Student: The target is cold shock-like protein CspG, with this sequence: MNNGTVKWFNSEKGFGFITNDNGSDDVFVHFSAIVSEGYKSLNEGDKVTFDTEQDPKNSRKLRAANVRVA

The starting minibinder is: MSAFEELLTRRLLVAAVGSSKAQENIFLRMLEVAKSKVGQRKLDNVFDAARERTSNQDALKTINGMESGVFWLPQ

Backbone model:
């Protein structure tokens, strides 16, 4: 489980980036990774918790999963 | 590197070093289109070149994140 801050989120396209609080690379987030019963969107500056998923073939290709606004 | 790859490298550096969220958003969309035109290997060259041309750690985090974003973007 990771903590981050939403860097930006394009609600029209449904994706954005999270600044990881641990100082590592920015993390790509797609709206489908957001845990919400309502609409799935994020706002710049939102504090979030999240997990990372990686491509089995390339561990540097990370995206966010289970994104929750803290 | 081709002239197109060089243009992409310079634009990526401007977006990353300038810390412009609007330019990052626009540039990621450009990379999505470029991926379909020139393929992933040439984009890997662009990201490699950009990383070599800056020592700004925040810019490096942005460049690496955008590389992942291009990989995960749906069509």
């Amino acid at each position: 489980m990771n903590n981050g801050t939403v860097k930006w989120f394009n609600s029209e396209k449904g994706f954005g980036f999270i600044t990881n609080d641990n100082g590592s690379d920015d993390v790509f987030v797609h709206f489908s990774a957001i845990v919400s019963e309502g609409y799935k969107s994020l706002n710049e500056g939102d504090k979030v918790t999240f997990d990372t998923e990686q491509d089995p073939k390339n561990s540097r290709k990370l995206r966010a999963a289970n994104v929750r606004v803290a | 590197m081709s002239a197109f790859e060089e243009l992409l490298t310079r634009r990526l550096l401007v977006a990353a070093v300038g810390s412009s969220k609007a330019q990052e958003n626009i540039f990621l969309r450009m990379l999505e289109v470029a991926k379909s035109k020139v393929g992933q290997r040439k984009l890997d060259n662009v990201f490699d070149a950009a990383r070599e041309r800056t020592s700004n750690q925040d810019a490096l985090k942005t460049i690496n994140g955008m590389e992942s974003g291009v990989f995960w973007l749906p069509q």

All structures and changes in binding here are computational predictions, not observations.

The first round makes Arg29Lys in the binder's helix 2 and Leu73Lys in helix 4. What happens?

Tutor: Arg29 lies against the target's like-charged Lys13, and Leu73 against its Phe15 and Phe28. The variant is far inferior to the start by the score, and has no reliable pose. Putting a charge beside two aromatic rings is a plausible cause, though neither edit is isolated.

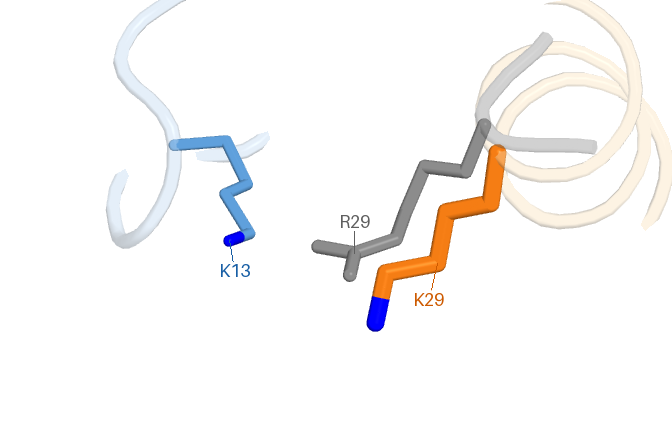
Arg29Lys overlaid on the earlier pose near target Lys13, with the old side chain gray, the new one orange and the target blue. These views use one predicted model apiece and draw its polar contacts as dashes; a bond that most other predictions lack is treated as absent in the text.

Student: What about Arg51Lys in helix 3 with Thr62Lys in helix 4?

Tutor: Arg51 sits near target Arg60, and Thr62 hydrogen-bonds to target Lys7. By the score, this pair is far inferior to the start, which remains the incumbent. Its placement is uncertain, but a lysine at 62 could replace a hydrogen bond with repulsion.

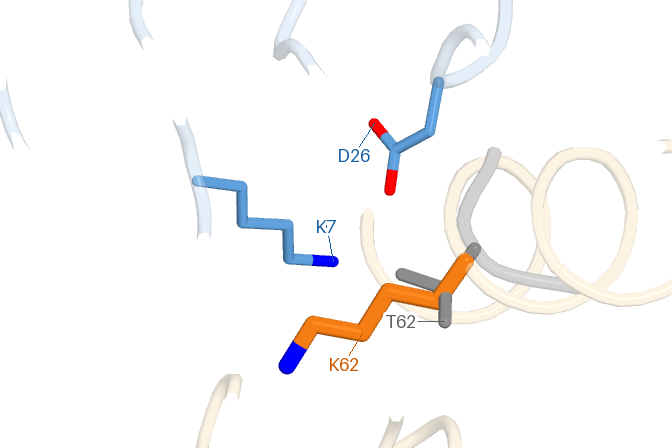
Thr62Lys overlaid on the earlier pose, with target Lys7 and Asp26.

Student: And Glu24Ala in helix 2 with Glu67Phe in helix 4?

Tutor: Glu24 forms a salt bridge with target Lys7 and touches and hydrogen-bonds to target Trp8, though it lies near the target's acidic Asp26. Glu67 pairs with target Arg60. The result is far inferior by the score. No dependable complex emerges, perhaps because both acidic partners are removed.

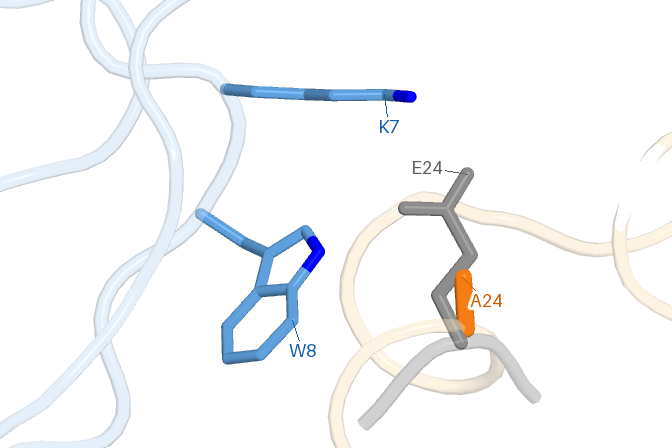
Glu24Ala on the earlier pose, with target Lys7 and Trp8.

Student: How do Lys61Thr and Gly65His, both in helix 4, fare?

Tutor: Binder Lys61 runs along the target's Gly23, Ser24 and Asp25 loop, hydrogen-bonding to the Gly23 backbone. Gly65 grazes target Phe17 and Asp26. The variant is far inferior by the score, with no trustworthy contacts to read. Threonine may not reach the loop, and histidine may not fit where glycine does.

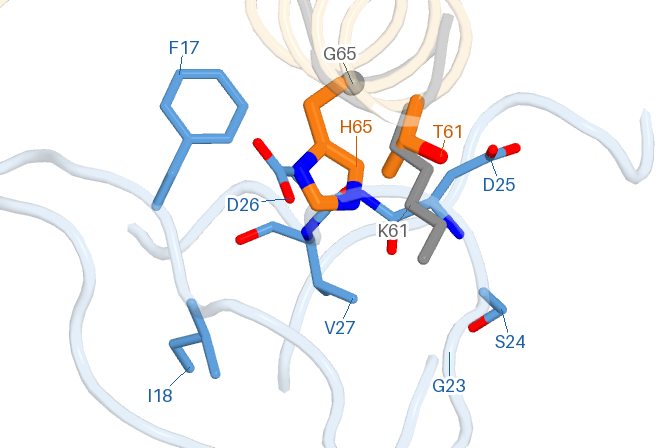
Lys61Thr and Gly65His on the earlier pose, with target Phe17 and Gly23 through Val27.

Student: The next round pairs Asn25Tyr in helix 2 with Lys61Arg.

Tutor: Asn25 touches target Trp8 and Asn10, hydrogen-bonding to the latter, while binder Lys61 holds that same loop. The variant is about level by the score, so the incumbent stays. Tyrosine additionally reaches target Lys13 and Phe15, and arginine still meets target Ser24 and Asp25. Both hydrogen bonds go, however, and binder Trp72 leaves target Asp55, so gains and losses may cancel.

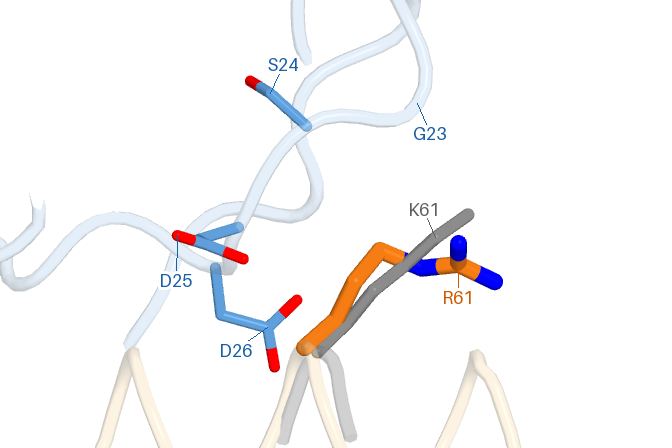
Lys61Arg beside target Gly23, Ser24, Asp25 and Asp26.

Student: What of Lys21Leu and Leu28Ile in helix 2?

Tutor: Lys21 makes a salt bridge to target Glu44, bonds to the target's Lys7 backbone and leans on its Trp8. Leu28 rests on target Phe15 and Phe17. This is far inferior by the score, and cannot be placed with confidence. Leucine cannot make lysine's polar contacts, and beta-branched isoleucine may fit the rings less well.

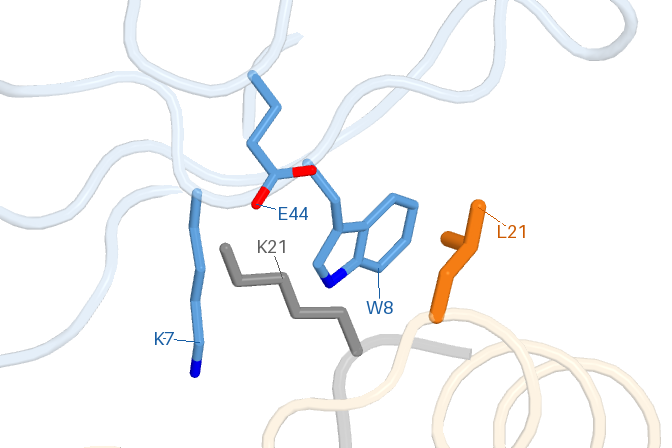
Lys21Leu on the earlier pose, with target Lys7, Trp8 and Glu44.

Student: And Glu67Lys with Trp72Tyr, in helix 4?

Tutor: Glu67 pairs with target Arg60. Trp72 nestles among the target's Phe28, Asp55, Lys61, Leu62 and Arg63, bonding to that lysine's backbone. By the score the variant is far inferior, and its pose is unresolved. The reversed charge probably repels Arg60, while tyrosine offers less surface than tryptophan.

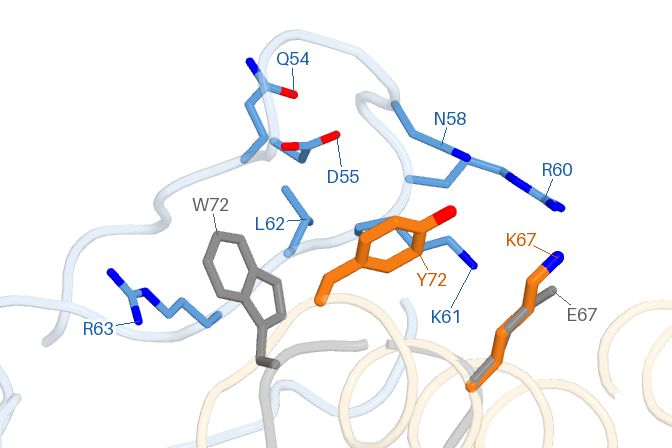
Trp72Tyr and Glu67Lys on the earlier pose, with target Asp55 and Arg60 through Arg63.

Student: Suppose those positions take Glu67Asp and Trp72Gln.

Tutor: The same salt bridge and tryptophan contacts are at stake. This pair is also far inferior by the score, without a credible pose. Aspartate keeps the charge but may fall short of target Arg60, and polar glutamine may suit target Phe28 poorly.

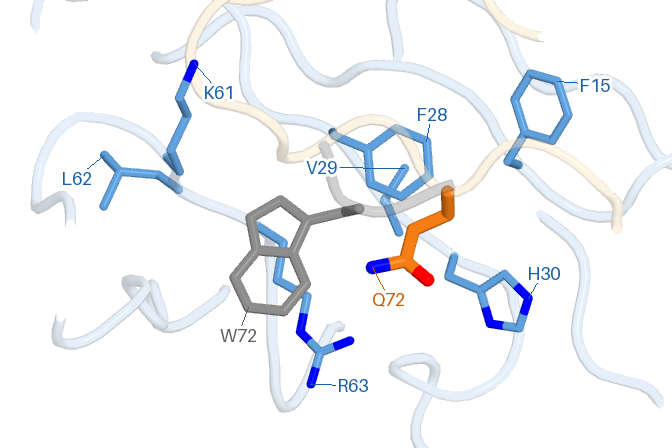
Trp72Gln on the earlier pose, with target Phe28, Lys61, Leu62 and Arg63.

Student: What comes of Arg51Asp with Asn64His in helix 4?

Tutor: Arg51 is near the like-charged target Arg60, and Asn64 touches and hydrogen-bonds to target Asp25. The outcome is far inferior by the score. With the placement in doubt, contacts do not explain it. Aspartate should ease repulsion, but either edit might disturb the binder's fold or its fit.

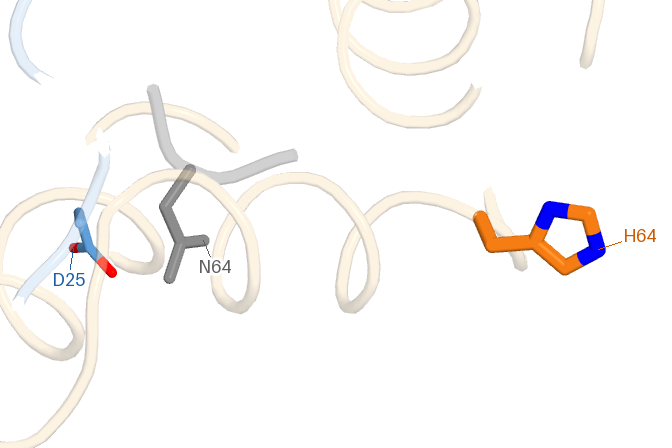
Asn64His on the earlier pose, beside target Asp25.

Student: How about Asn25Asp and Lys35Glu, both in helix 2?

Tutor: Asn25 contacts target Trp8 and Asn10, whereas Lys35 has no lasting target contact. This variant is far superior by the score and becomes the incumbent, carrying both edits forward. Neither new residue steadily touches the target, but the pose shifts. Binder Lys21 stops packing against target Lys7, Trp8 and Glu44. Instead, binder Ser20 meets Trp8 and hydrogen-bonds to Glu44, and binder Gln23 bonds to Lys7. The added negative charge may favor this seating indirectly, though neither edit can be credited alone.

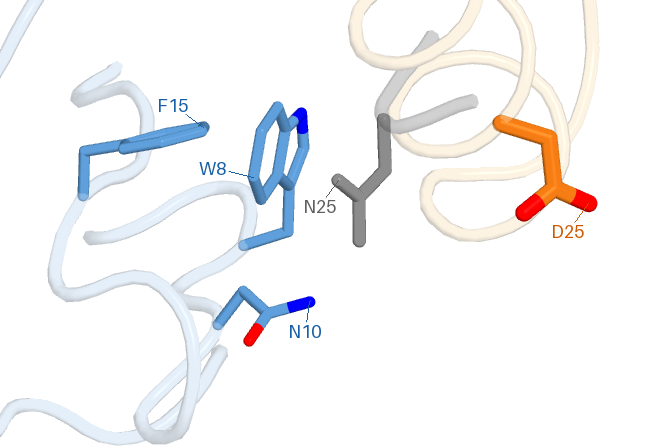
Asn25Asp with target Trp8, Asn10 and Phe15.

Student: From there, what do Leu31Val in helix 2 and Leu60Tyr in helix 4 do?

Tutor: Leu31 sits against target Phe15, and Leu60 just brushes target Asp25. The score is essentially unchanged, and neither edit is kept. Valine scarcely reaches Phe15, tyrosine finds no regular partner, and binder Ser20 moves its hydrogen bond from target Glu44 to the target's Lys7 backbone. Both edited positions seem peripheral.

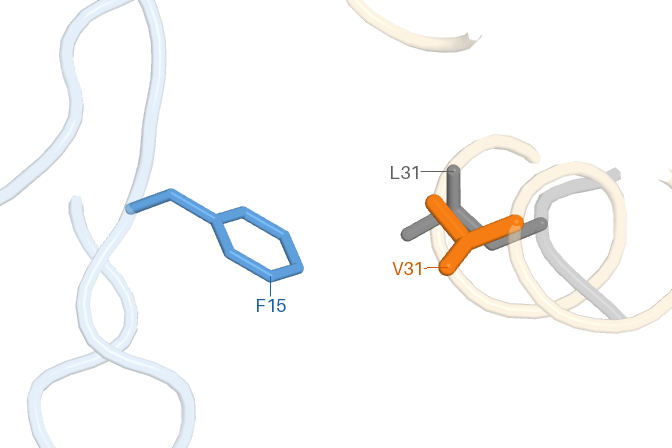
Leu31Val beside target Phe15.

Student: And Lys61Arg together with Asn64Arg?

Tutor: Binder Lys61 follows target Gly23 through Asp25, with hydrogen bonds to the backbone at target Gly23 and Asp26. Asn64 bonds to target Asp25. By the score it is roughly a tie, so the incumbent holds. Arg61 keeps the packing and the main-chain bond to Asp26 but loses the Gly23 bond, while Arg64 forms a salt bridge with target Asp25. This looks like an even trade of polar contacts.

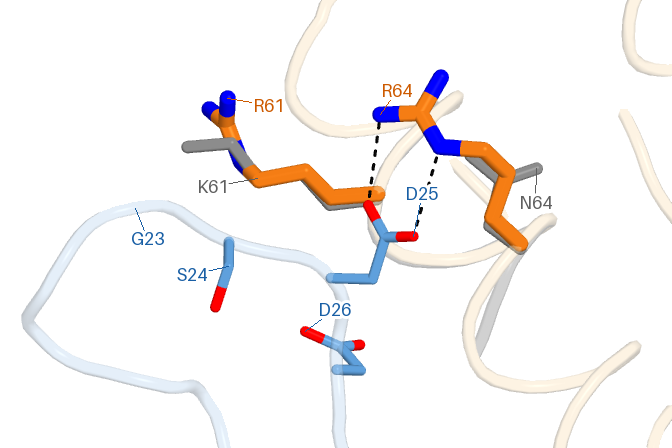
Lys61Arg and Asn64Arg with target Gly23 through Asp26.

Student: What about Ser68Gln in helix 4 and Gln75Tyr at the binder's tail?

Tutor: Ser68 hydrogen-bonds to the target backbone at Arg60 and Leu62, and Gln75 has no stable partner. The variant is comparable by the score and is not kept. Gln68 lies against both target residues, with a main-chain bond to Leu62, which may compensate for serine's bonds. Tyr75 adds no steady contact.

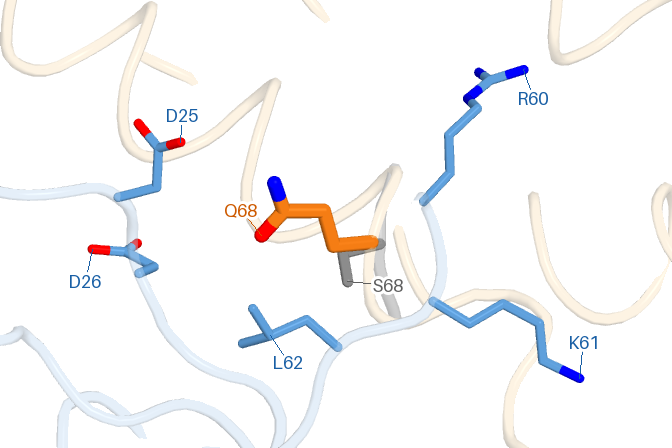
Ser68Gln with target Arg60, Lys61 and Leu62.

Student: The next round makes Asp25Asn in the binder, restoring the starting residue, plus Pro74Ser in helix 4.

Tutor: Neither old residue consistently touches the target in the incumbent. The variant is superior by the score, and both edits pass into the new incumbent. The new residues also lack steady contacts. Elsewhere, binder Glu67 gains a salt bridge to target Lys61, binder Phe71 meets target Asp55, and binder Trp72 bonds to the target's Leu62 backbone. Binder Ser68 loses its bond there, and binder Phe27 leaves target Phe28. Removing proline may let the helix end settle differently, but the reversion could also contribute.

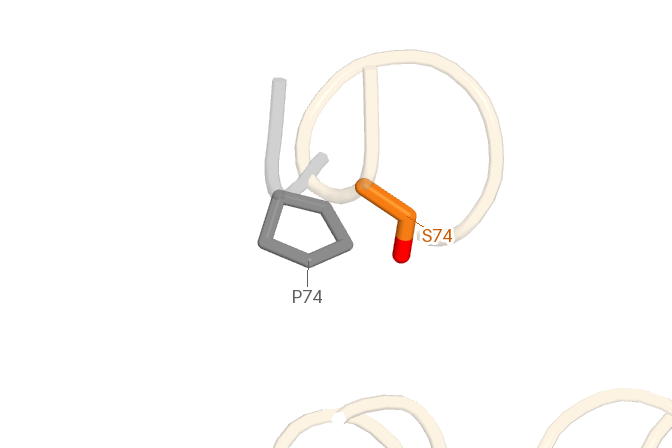
Pro74Ser, with no target residue near enough to draw.

Student: How do Glu24Met and, in helix 4, Phe71Asp turn out?

Tutor: Glu24 now touches target Trp8 and hydrogen-bonds to target Asn10, while Phe71 covers target Asp55 and Lys61. By the score, the pair is far inferior to the incumbent, and no convincing pose is found. Methionine cannot replace glutamate's hydrogen bonding well, and aspartate would swap a broad ring for a negative charge near Asp55. Either could be responsible.

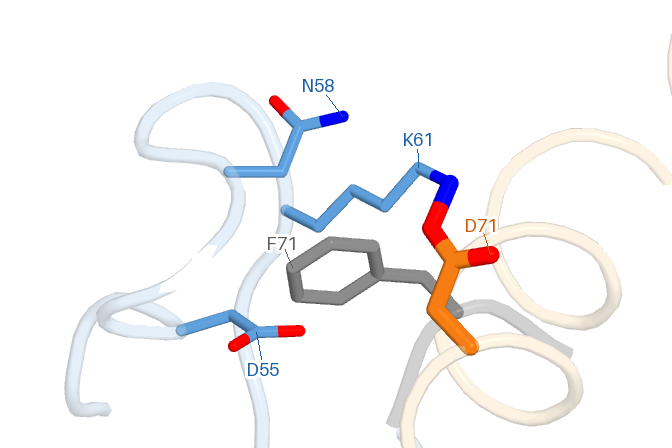
Phe71Asp on the earlier pose, with target Asp55, Asn58 and Lys61.

Student: And Phe27Met in helix 2 with Asn64Tyr?

Tutor: Phe27 lies across target Trp8, Phe15 and Phe17, and Asn64 bonds to target Asp25. The two designs are about equal by the score, so the incumbent stays. Methionine touches the same rings, suggesting that a flexible nonpolar chain can serve. Tyrosine loses the hydrogen bond but rests on target Asp25 and Arg60. Among other adjustments, binder Glu67 loses its salt bridge and binder Ser68 regains its bond to target Leu62.

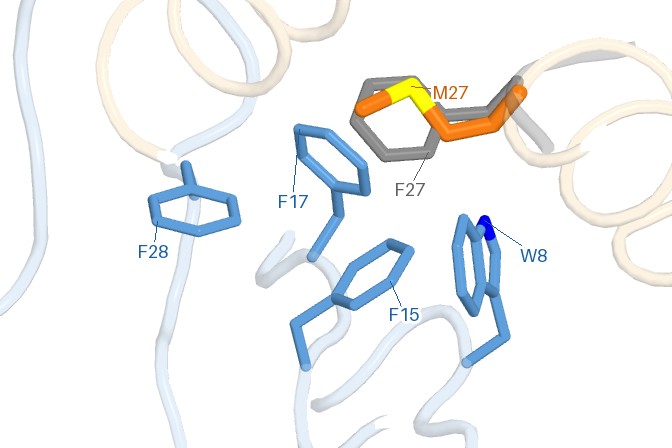
Phe27Met with target Trp8, Phe15, Phe17 and Phe28.

Student: What about Glu67Gln with Trp72Met?

Tutor: Glu67 pairs with target Lys61. Trp72 contacts the target's Phe28, Gln54, Asp55 and Lys61 through Arg63, and hydrogen-bonds to its backbone. The variant is on a par by the score and is not adopted. Gln67 touches target Arg60, and Met72 retains target Phe28, Lys61 and Arg63. Binder Phe71 moves from target Asp55 to Arg60, which also gains a salt bridge from binder Asp44. These contacts may compensate, so neither glutamate nor tryptophan appears indispensable in this background.

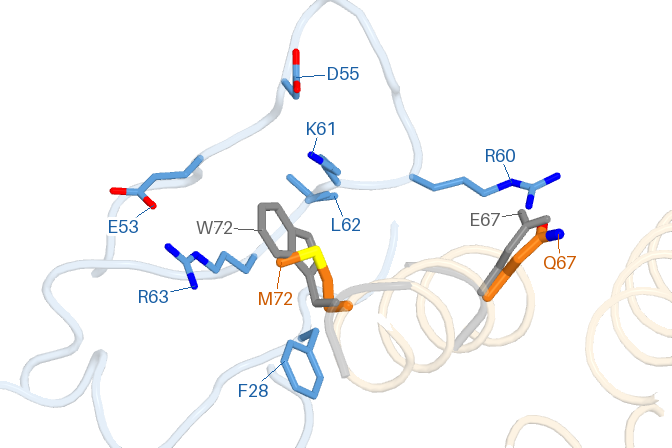
Trp72Met and Glu67Gln with target Phe28, Asp55 and Arg60 through Arg63.

Student: Which design is best overall?

Tutor: The incumbent from the Asp25Asn and Pro74Ser round: MSAFEELLTRRLLVAAVGSSKAQENIFLRMLEVAESKVGQRKLDNVFDAARERTSNQDALKTINGMESGVFWLSQ

It is far superior to the start by the score, with a confidently predicted interface. It differs only by Lys35Glu and Pro74Ser, neither steadily touching the target, so the predicted gain in binding seems indirect and does not require aspartate at binder position 25.

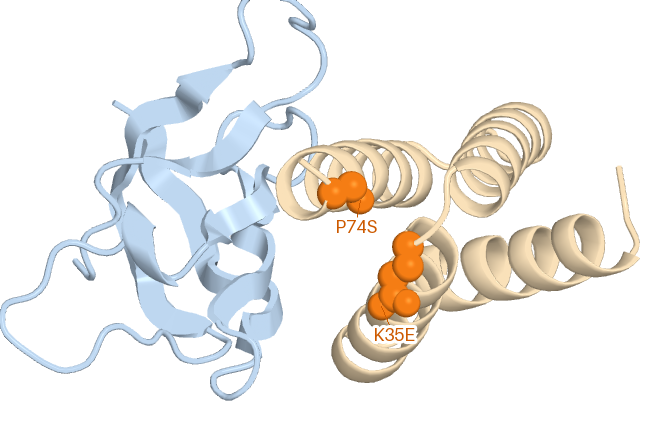
The final complex, with the target pale blue, the binder pale orange and side chains differing from the start as orange spheres.

Student: So what does this target want from a binder?

Tutor: The predictions favor nonpolar cover for the target's aromatic Trp8, Phe15, Phe17 and Phe28, supplied by binder Phe27, Leu28, Leu31, Trp72 and Leu73, with Phe71 over target Asp55 and Lys61. Methionine is tolerated at 27 or 72 in the pairs tried.

Around that core, they favor hydrogen-bonding side chains: binder Ser20 for target Glu44, Gln23 and Thr62 for target Lys7, Glu24 for target Asn10, and Ser68 for the target's Arg60 backbone. A long basic residue at binder 61 suits the target's acidic loop, where binder 64 accepts asparagine, arginine or tyrosine. Glutamate or glutamine serves at binder 67.

They appear to disfavor charge at binder 71 or 73, lysine at 62 or 67 facing basic target residues, and bulk at 65, although each warning rests on paired edits. They also favor attention to positions outside the interface, which may change how the helices sit.